# Designing an antibody Fv against a DUF3006 domain-containing protein

Target, a DUF3006 domain-containing protein from Tissierellales: MIGIIDRIEENIAMIEIDGEMVPTEIHKLPKGVKEGDVLEEKNGKFKILPKKTKERKKYMDNLFKELSGQRDK

Starting Fv, numbered sequentially along each chain: VH: EVQLVESGGGLVQPGGSLRLSCAASGFTVSDYVMTWVRQAPGKGLEWVSYIMGDDGSTYYADSVKGRFTISRDNSKNTLYLQMNSLRAEDTAVYYCARTSFYGNGILPMVWGQGTLVTVSS VL: DIQMTQSPSSLSASVGDRVTITCQASQDISTSLNWYQQKPGKAPKLLIYDASTLRTGVPSRFSGSGSGTDFTFTISSLQPEDIATYYCQQTLRASLTFGQGTKVEIK

Predicted structure:
């Protein structure tokens, strides 16, 4: 399953999985996770997907620029 | 359980006003982008407006800009659409939708049942 | 705005048939495309996002493919409960646009 870290509040990360926000204890996640990271979940274990994280960040940056009236390509 | 319930639709004369409500349960509206989408009778879907989750920024389709206002009341977990200066072409079923950025897009993933607005003399 | 064009506008097929719907974007949208099912009198339901990713709980007979400007939605074996109108939707731009819909009926 693919998850996206929406936000981190103290010891809980809110991970979006298939459109649902799933609260997850940070100690169950890879070290160094941050908001916007794309994760793969297998057998209860999470792995950061660096390529997908970069692609998603670029996509989201462009989308928010469009919403703010500034477009980058 | 996650649920969205629209209300406030009805028959209104051109130039009139109407306020739609979307009561949400099973989730917090400020955690998500909330969206209005409409569907004219026998026609396809048309995006109307967004309100962003945390900062409350609002965005509108050109066809409704200046006439419609999206808002929310976080204490009531309710989304609103204030519709002014209504025209016959605004006749549609109005859906509210919980929207996420999952899968590299703005994705209306959870929809209410809709409320009908008819603008007719 | 990005215009989305679906083909055909309607189709009739028998139970068990393979059904194919196409969607064309007016500009390159990479894989930023969703497919929705709307049954009569009901709200739309998201089936496929990111061109080919099946939403959890959606039957495996539904599939999507394509990138750029040309996309295909397939029902491998049409079932009676699949009577609906199907829509594509681009997600590259914030001003969401939908295809005009394809009505699927049983012969």
């Amino acid at each position: 399953m693919i998850g996206i870290i929406d936000r981190i509040e103290e010891n809980i990360a809110m991970i979006e999985i298939d459109g649902e926000m799933v609260p997850t204890e940070i100690h169950k996640l890879p070290k160094g996770v941050k908001e916007g990271d794309v994760l793969e979940e297998k057998n209860g274990k999470f792995k950061i997907l660096p390529k997908k994280t970069k692609e998603r960040k670029k996509y989201m940056d462009n989308l928010f620029k469009e919403l703010s009236g500034q477009r980058d390509k | 359980e996650v649920q969205l319930v629209e209300s406030g639709g009805g028959l209104v004369q051109p130039g009139g006003s109407l306020r739609l409500s979307c009561a949400a349960s099973g989730f917090t509206v400020s955690d998500y982008v909330m969206t209005w989408v409409r569907q004219a009778p026998g026609k396809g879907l048309e995006w109307v407006s967004y309100i962003m989750g945390d900062d409350g920024s609002t965005y509108y389709a050109d066809s409704v800009k200046g006439r419609f206002t999206i808002s929310r009341d976080n204490s009531k977990n309710t989304l609103y659409l204030q519709m002014n200066s209504l025209r016959a072409e605004d006749t549609a079923v109005y859906y509210c939708a919980r929207t996420s950025f999952y899968g590299n897009g703005i994705l209306p993933m959870v929809w209410g049942q809709g409320t009908l607005v008819t603008v007719s003399s | 705005d990005i215009q989305m064009t679906q083909s055909p506008s309607s189709l009739s097929a028998s139970v068990g048939d393979r059904v194919t719907i196409t969607c064309q974007a007016s500009q390159d949208i990479s894989t930023s495309l969703n497919w929705y099912q709307q049954k009569p009198g009901k709200a739309p339901k998201l089936l496929i996002y990111d061109a080919s990713t099946l939403r959890t709980g959606v039957p495996s007979r539904f599939s999507g493919s394509g990138s750029g400007t040309d996309f295909t939605f397939t029902i491998s074996s049409l079932q009676p409960e699949d009577i609906a109108t199907y829509y594509c939707q681009q997600t590259l731009r914030a001003s969401l646009t939908f295809g005009q819909g394809t009505k699927v009926e049983i012969k």

All structures and binding outcomes here are computed predictions, not measurements.

## CDR-H2 and its neighbours

What does heavy-chain Y32P+Y59R do to the starting design?

Result: Predicted binding is reduced, so the starting design remains the template, the best design so far. The mutant has no reliable pose. In the template, Y32 in CDR-H1 lies against target M21 and hydrogen-bonds to its backbone, while Y59 in CDR-H2 rests on target L67. Losing either ring could be responsible.

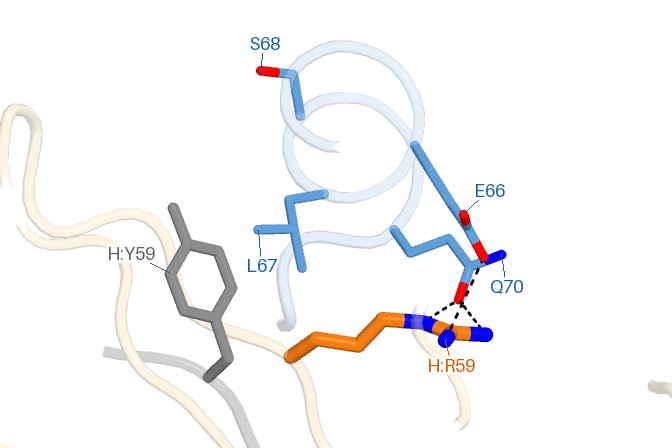
Heavy-chain Y59R near target E66, L67 and Q70, with the old side chain gray, the new one orange and target residues blue. Only one of the repeated predictions is pictured each time, with dashes for its possible hydrogen bonds; the text follows the consensus of the predictions, so the two can differ.

How does heavy-chain G53R+Y59F compare?

Result: Predicted affinity rises, and this mutant becomes the template. G53 had no lasting contact, whereas R53 forms a salt bridge with target D6, despite the like charge of target R7 nearby. F59 keeps the contact with target L67. This mutant alone cannot apportion the credit.

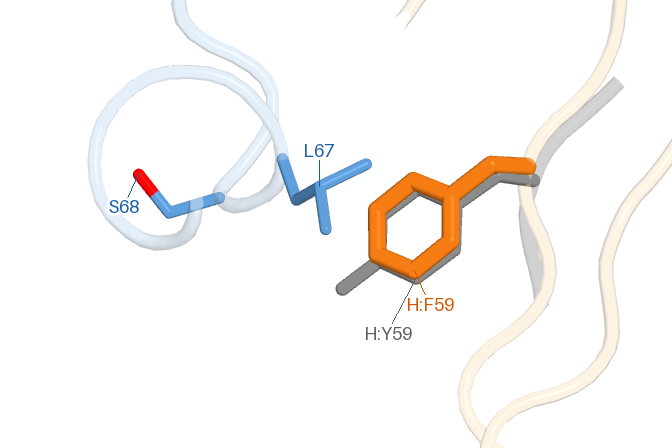
Heavy-chain Y59F beside target L67 and S68.

What happens with heavy-chain F59W+N104V?

Result: The mutant ranks worse and is dropped. W59 extends from target L67 to Q70 and R71, but in CDR-H3, V104 gives up the asparagine's contact with target Y59 and only grazes R56. Heavy-chain F101 also loses target F64, and Y102 its hydrogen bond to target I2. Gains at the edge may not repay losses at the centre.

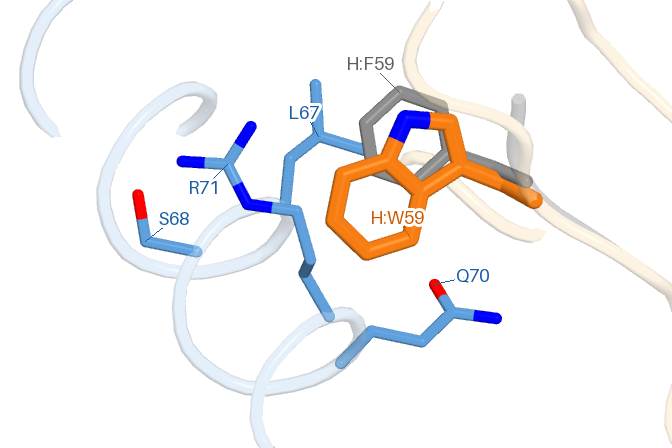
Heavy-chain F59W with target L67, Q70 and R71.

## The centre of the interface

What is the effect of heavy-chain Y102R + light-chain S95P?

Result: Predicted binding is greatly reduced, and the template stays. No dependable complex emerges. Y102 in CDR-H3 had nestled against target I4, E16, I17 and D18, hydrogen-bonding to the backbones of I2 and D18, while S95 in CDR-L3 only brushed target E66. The tyrosine looks the larger loss, although proline could also distort its loop.

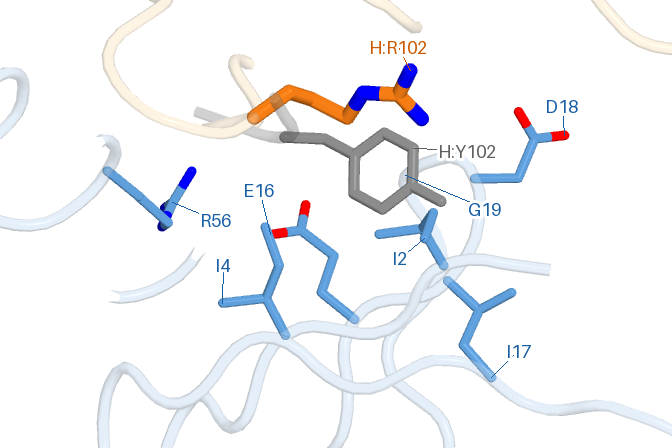
Heavy-chain Y102R, laid onto the template's pose, among target I2, I4, E16 and D18.

And heavy-chain M109F, near the end of CDR-H3?

Result: It underperforms in silico and is not kept. Both side chains lie against the target's D18–G19 loop, but heavy-chain M52 loses target F64. The rigid ring may shift the fit where flexible methionine adapts.

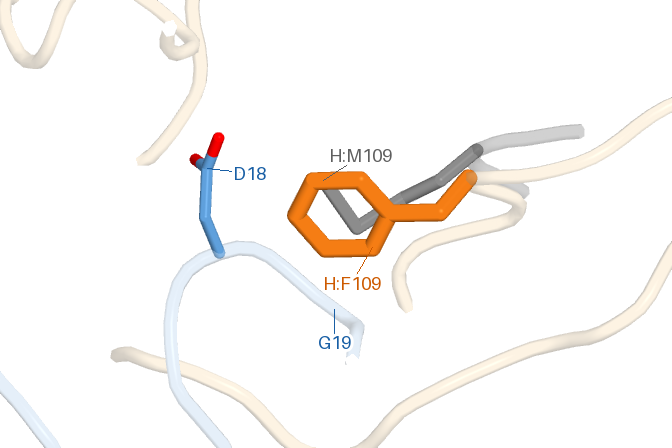
Heavy-chain M109F against target D18 and G19.

How does heavy-chain F101Y+G103R fare?

Result: Predicted affinity falls, so neither mutation is retained. The Fv binds the model in a different pose. Y101 keeps target M60 and F64 and hydrogen-bonds to D61, but leaves L63. Both positions lose their backbone hydrogen bonds to target R56, and R103 instead meets target D6, E16 and G19. These new polar contacts apparently do not make up for the original arrangement.

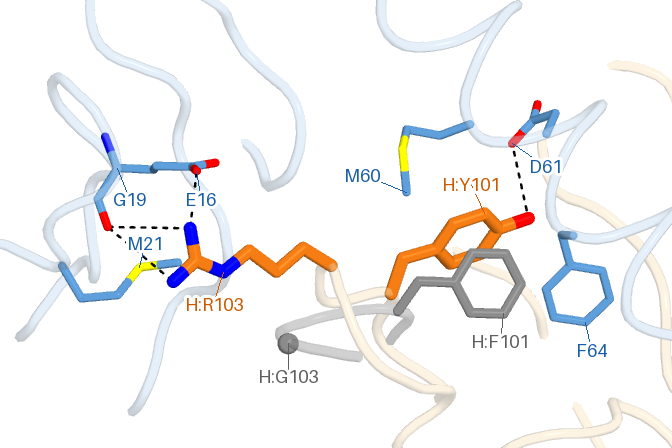
Heavy-chain F101Y+G103R with target E16, G19, M60, D61 and F64, the old binder laid onto the new pose.

What if heavy-chain F59Y restores the original residue?

Result: Predicted binding is essentially unchanged, and F59 stays. Either ring covers target L67, and tyrosine also reaches R71. Since the hydroxyl matters so little, the earlier gain from G53R+Y59F probably comes from R53.

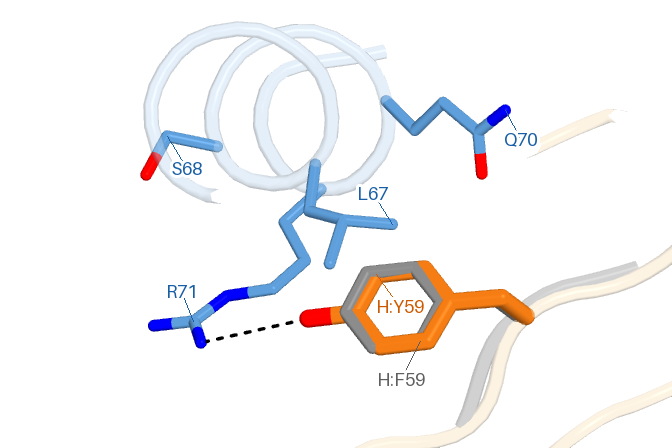
Heavy-chain F59Y beside target L67 and R71.

What follows from heavy-chain Y102V+G105I?

Result: This pair ranks worse and is set aside. Its placement on the target is uncertain. Valine lacks the reach and hydroxyl that Y102 uses at target I2, I4 and D18, while isoleucine adds bulk where G105 just skimmed target Y59. Either could upset CDR-H3.

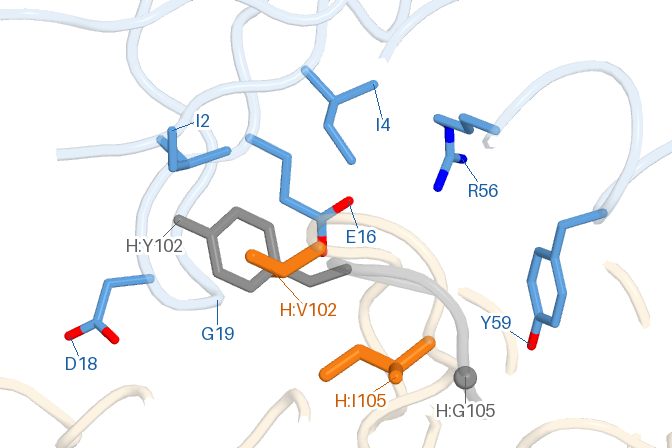
Heavy-chain Y102V+G105I with target I2, I4, D18 and Y59.

What does heavy-chain S100P do?

Result: Predicted affinity falls sharply, leaving the template in place. The mutant finds no convincing pose. S100 hydrogen-bonds to target E16; proline cannot donate that bond and also restricts the backbone, so it may misshape CDR-H3 as well.

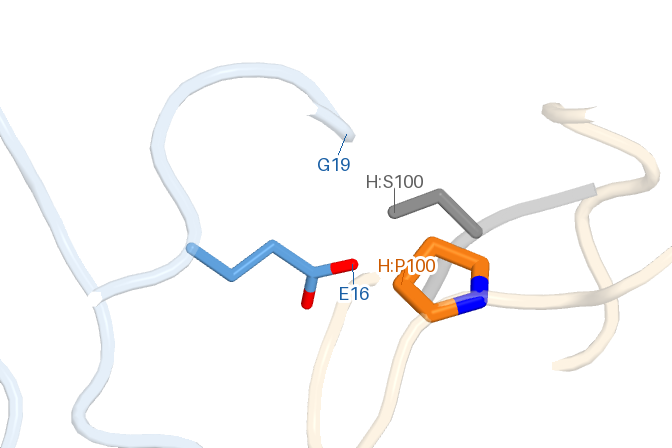
Heavy-chain S100P near target E16 and G19.

How about heavy-chain Y102D + light-chain A94Q?

Result: The mutant ranks far worse and is discarded. Again, no pose can be trusted. Aspartate replaces the ring with a negative charge near target E16 and D18, which plausibly repel it. Glutamine may also crowd the spot where A94, in CDR-L3, touches target L67 and makes a backbone hydrogen bond to E66.

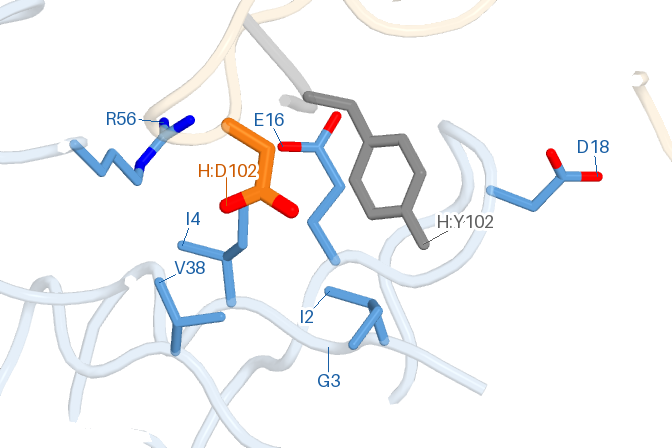
Heavy-chain Y102D, laid onto the template's pose, near target I4, E16 and D18.

What comes of heavy-chain G103L?

Result: It ranks level with the template, which stays. Leucine trades the glycine's backbone hydrogen bond to target R56 for nonpolar contact with target I2, I4 and V38, while heavy-chain Y32 stops resting on target M21. The gains and losses seem to cancel.

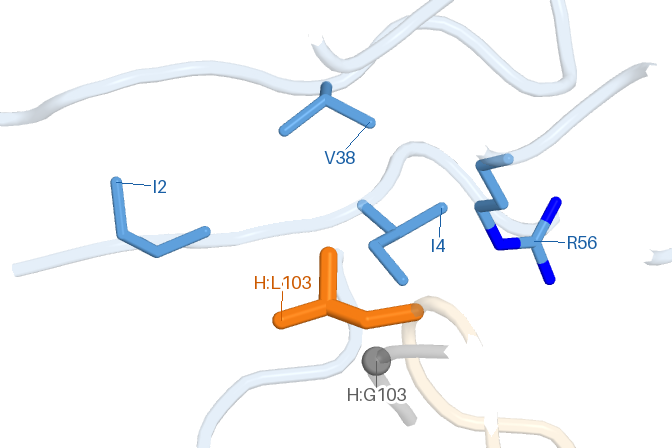
Heavy-chain G103L among target I2, I4, V38 and R56.

## The surrounding polar contacts

What happens with heavy-chain R98L, at the base of CDR-H3?

Result: Predicted binding is reduced, so R98 remains. Arginine forms a salt bridge with target E20 and a hydrogen bond to the G19 backbone. Leucine makes no consistent contact, suggesting that this acidic spot calls for a long, positive side chain.

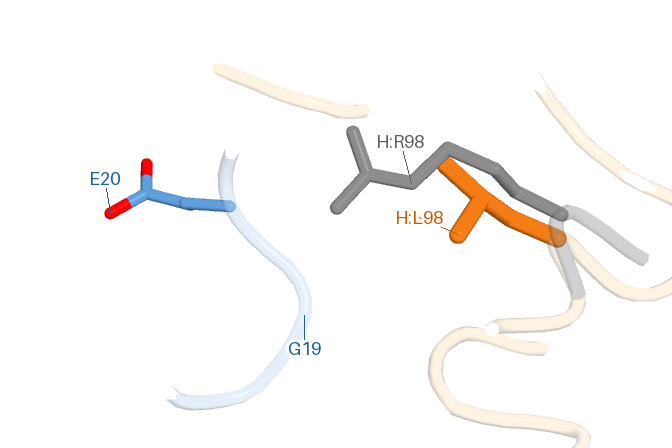
Heavy-chain R98L beside target G19 and E20.

How does light-chain T91S, in CDR-L3, compare?

Result: Predicted affinity holds steady, and the mutation is not adopted. Both residues hydrogen-bond to target Y59 through their backbone, which may be why the methyl group is dispensable. Elsewhere, heavy-chain F59 gains target Q70 and N104 loses target Y59.

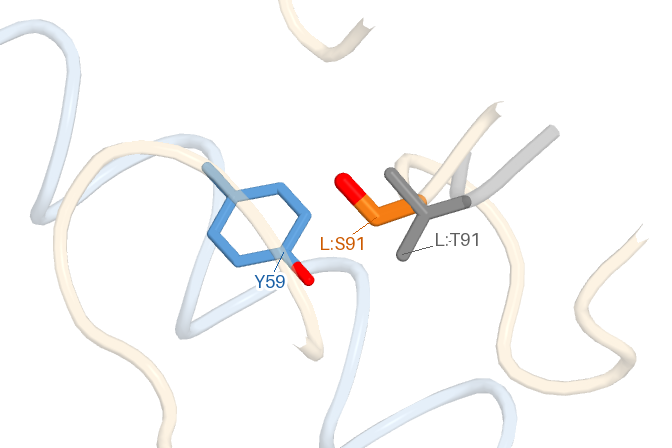
Light-chain T91S next to target Y59.

What is the effect of heavy-chain R53V?

Result: The mutant underperforms in silico, and arginine is kept. Valine, like the original glycine, has no stable contact with the target. The salt bridge to target D6 disappears, as does the contact between heavy-chain M52 and target F64. This supports the bridge being worthwhile even beside target R7.

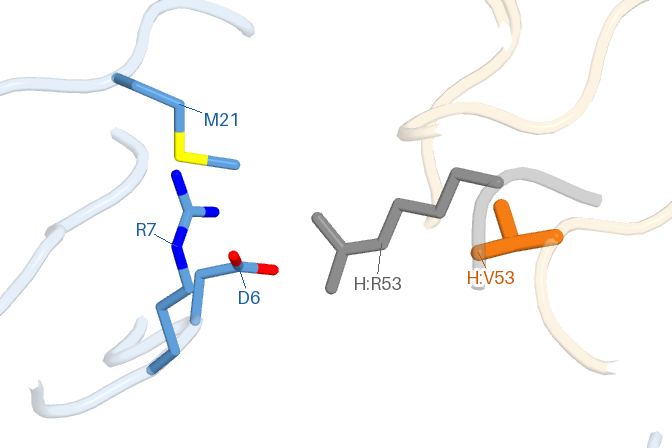
Heavy-chain R53V near target D6, R7 and M21.

## The helix and the strands beside it

What does heavy-chain G103V do?

Result: Predicted binding is greatly improved, making this the new template. Valine fits against target V38 on a strand and E55 and R56 on the helix. The backbone hydrogen bond to R56 passes from position 103 to heavy-chain Y102, which gives up its bond to target I2 and its contacts with E16 and I17. Leucine reached toward I2 and I4 without benefit, so valine's compact, branched shape probably matters more than hydrophobicity alone.

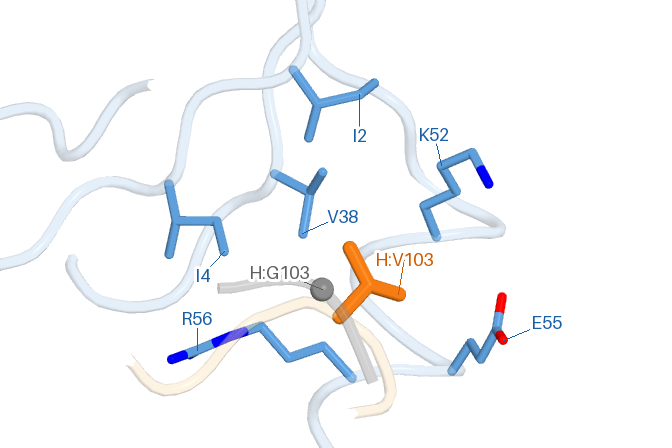
Heavy-chain G103V among target V38, E55 and R56.

What about heavy-chain G105F + light-chain L92M?

Result: Predicted affinity drops steeply, and the template stands. Both new side chains make only glancing contact with target Y59, much like the old ones. However, heavy-chain V103 loses target V38 and E55, and Y102 swaps its bond to target R56 for contacts with I2 and I4. The pair seems to undo the arrangement that came with V103, though neither mutation is tested alone.

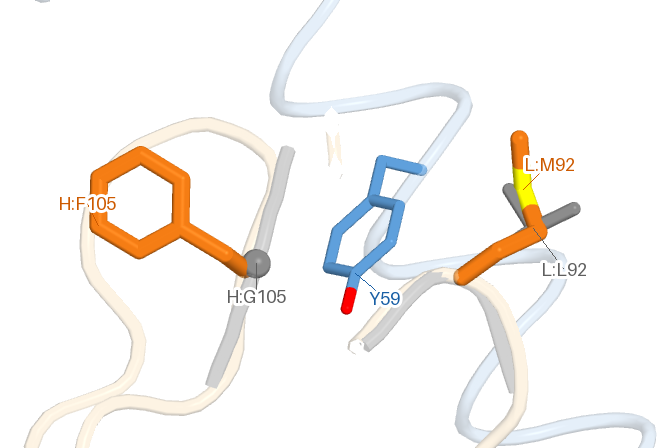
Heavy-chain G105F + light-chain L92M around target Y59.

How does heavy-chain F101I fare?

Result: It outperforms the template in silico and replaces it. Isoleucine keeps the backbone hydrogen bond to target R56 and the nonpolar contacts with M60 and L63, but no longer reaches F64. Heavy-chain V103 also loses target R56. The contacts alone do not explain the gain; a smaller side chain may simply sit more easily against the helix.

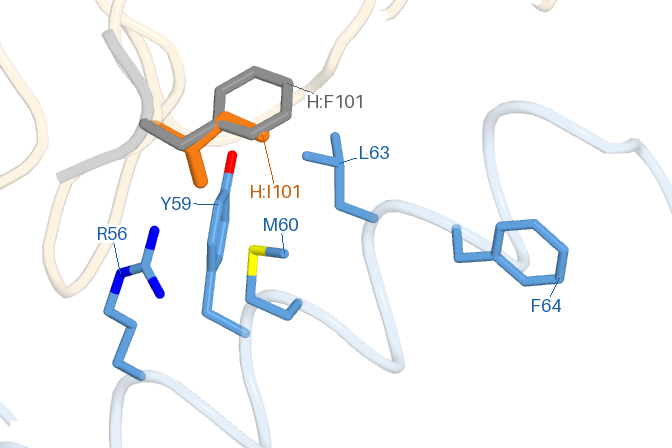
Heavy-chain F101I with target R56, M60, L63 and F64.

What follows from heavy-chain Y32G?

Result: This mutant ranks worse, so Y32 stays. Glycine loses both the contact with target M21 and the hydrogen bond to its backbone, and heavy-chain R98 moves its salt bridge from target E20 to E16. Tyrosine probably suits this strand because it offers both a nonpolar ring and a hydroxyl.

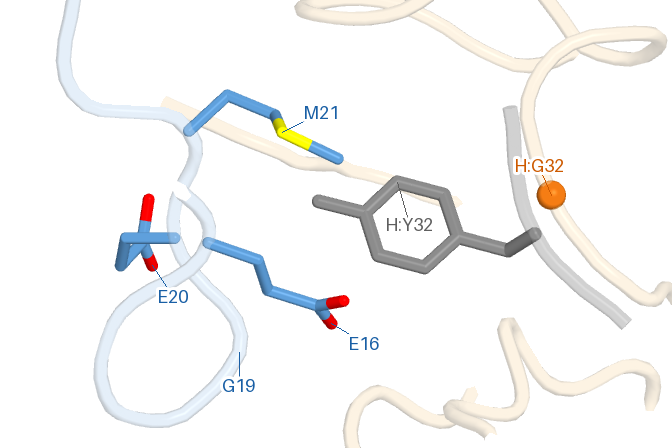
Heavy-chain Y32G near target E16, E20 and M21.

## The whole interface

The best design carries heavy-chain G53R+Y59F+F101I+G103V and the original light chain. It ranks far better than the starting design, and its interface is predicted with confidence.

Final Fv: VH: EVQLVESGGGLVQPGGSLRLSCAASGFTVSDYVMTWVRQAPGKGLEWVSYIMRDDGSTFYADSVKGRFTISRDNSKNTLYLQMNSLRAEDTAVYYCARTSIYVNGILPMVWGQGTLVTVSS VL: DIQMTQSPSSLSASVGDRVTITCQASQDISTSLNWYQQKPGKAPKLLIYDASTLRTGVPSRFSGSGSGTDFTFTISSLQPEDIATYYCQQTLRASLTFGQGTKVEIK

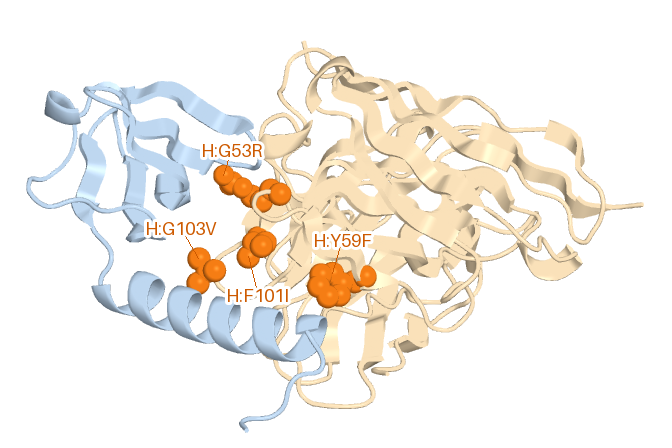
The final complex, with the target pale blue, the binder pale orange and the side chains that differ from the start as orange spheres.

Along the target's helix, the predictions favor nonpolar side chains of the right size: valine at heavy-chain 103 against target V38 and E55, isoleucine at 101 against M60 and L63, and phenylalanine or tyrosine at 59 against L67. Heavy-chain I106 and M52 add contacts with L63 and L67. Backbone hydrogen bonds from CDR-H3 and CDR-L3 engage target R56, Y59 and E66.

Across the target's strands and loop, they favor complementary charges and hydrogen bonds. Heavy-chain R53 and R98 pair with target D6 and E20, S100 with E16, and Y32 with M21, while M109 covers D18 and G19. Heavy-chain D31 with target R7, and light-chain Y49 and T56 with target D18, complete this side, though no mutant tests them.

The predictions argue against proline at heavy-chain 100, phenylalanine at 109, and removing either arginine or the ring at 32. Heavy-chain Y102 and G105 also look best left alone: every mutant that changes them ranks worse, although each carries a second mutation. Extra contacts are not enough by themselves, and the modelled gains come from reaching an acidic residue and fitting CDR-H3 to the helix.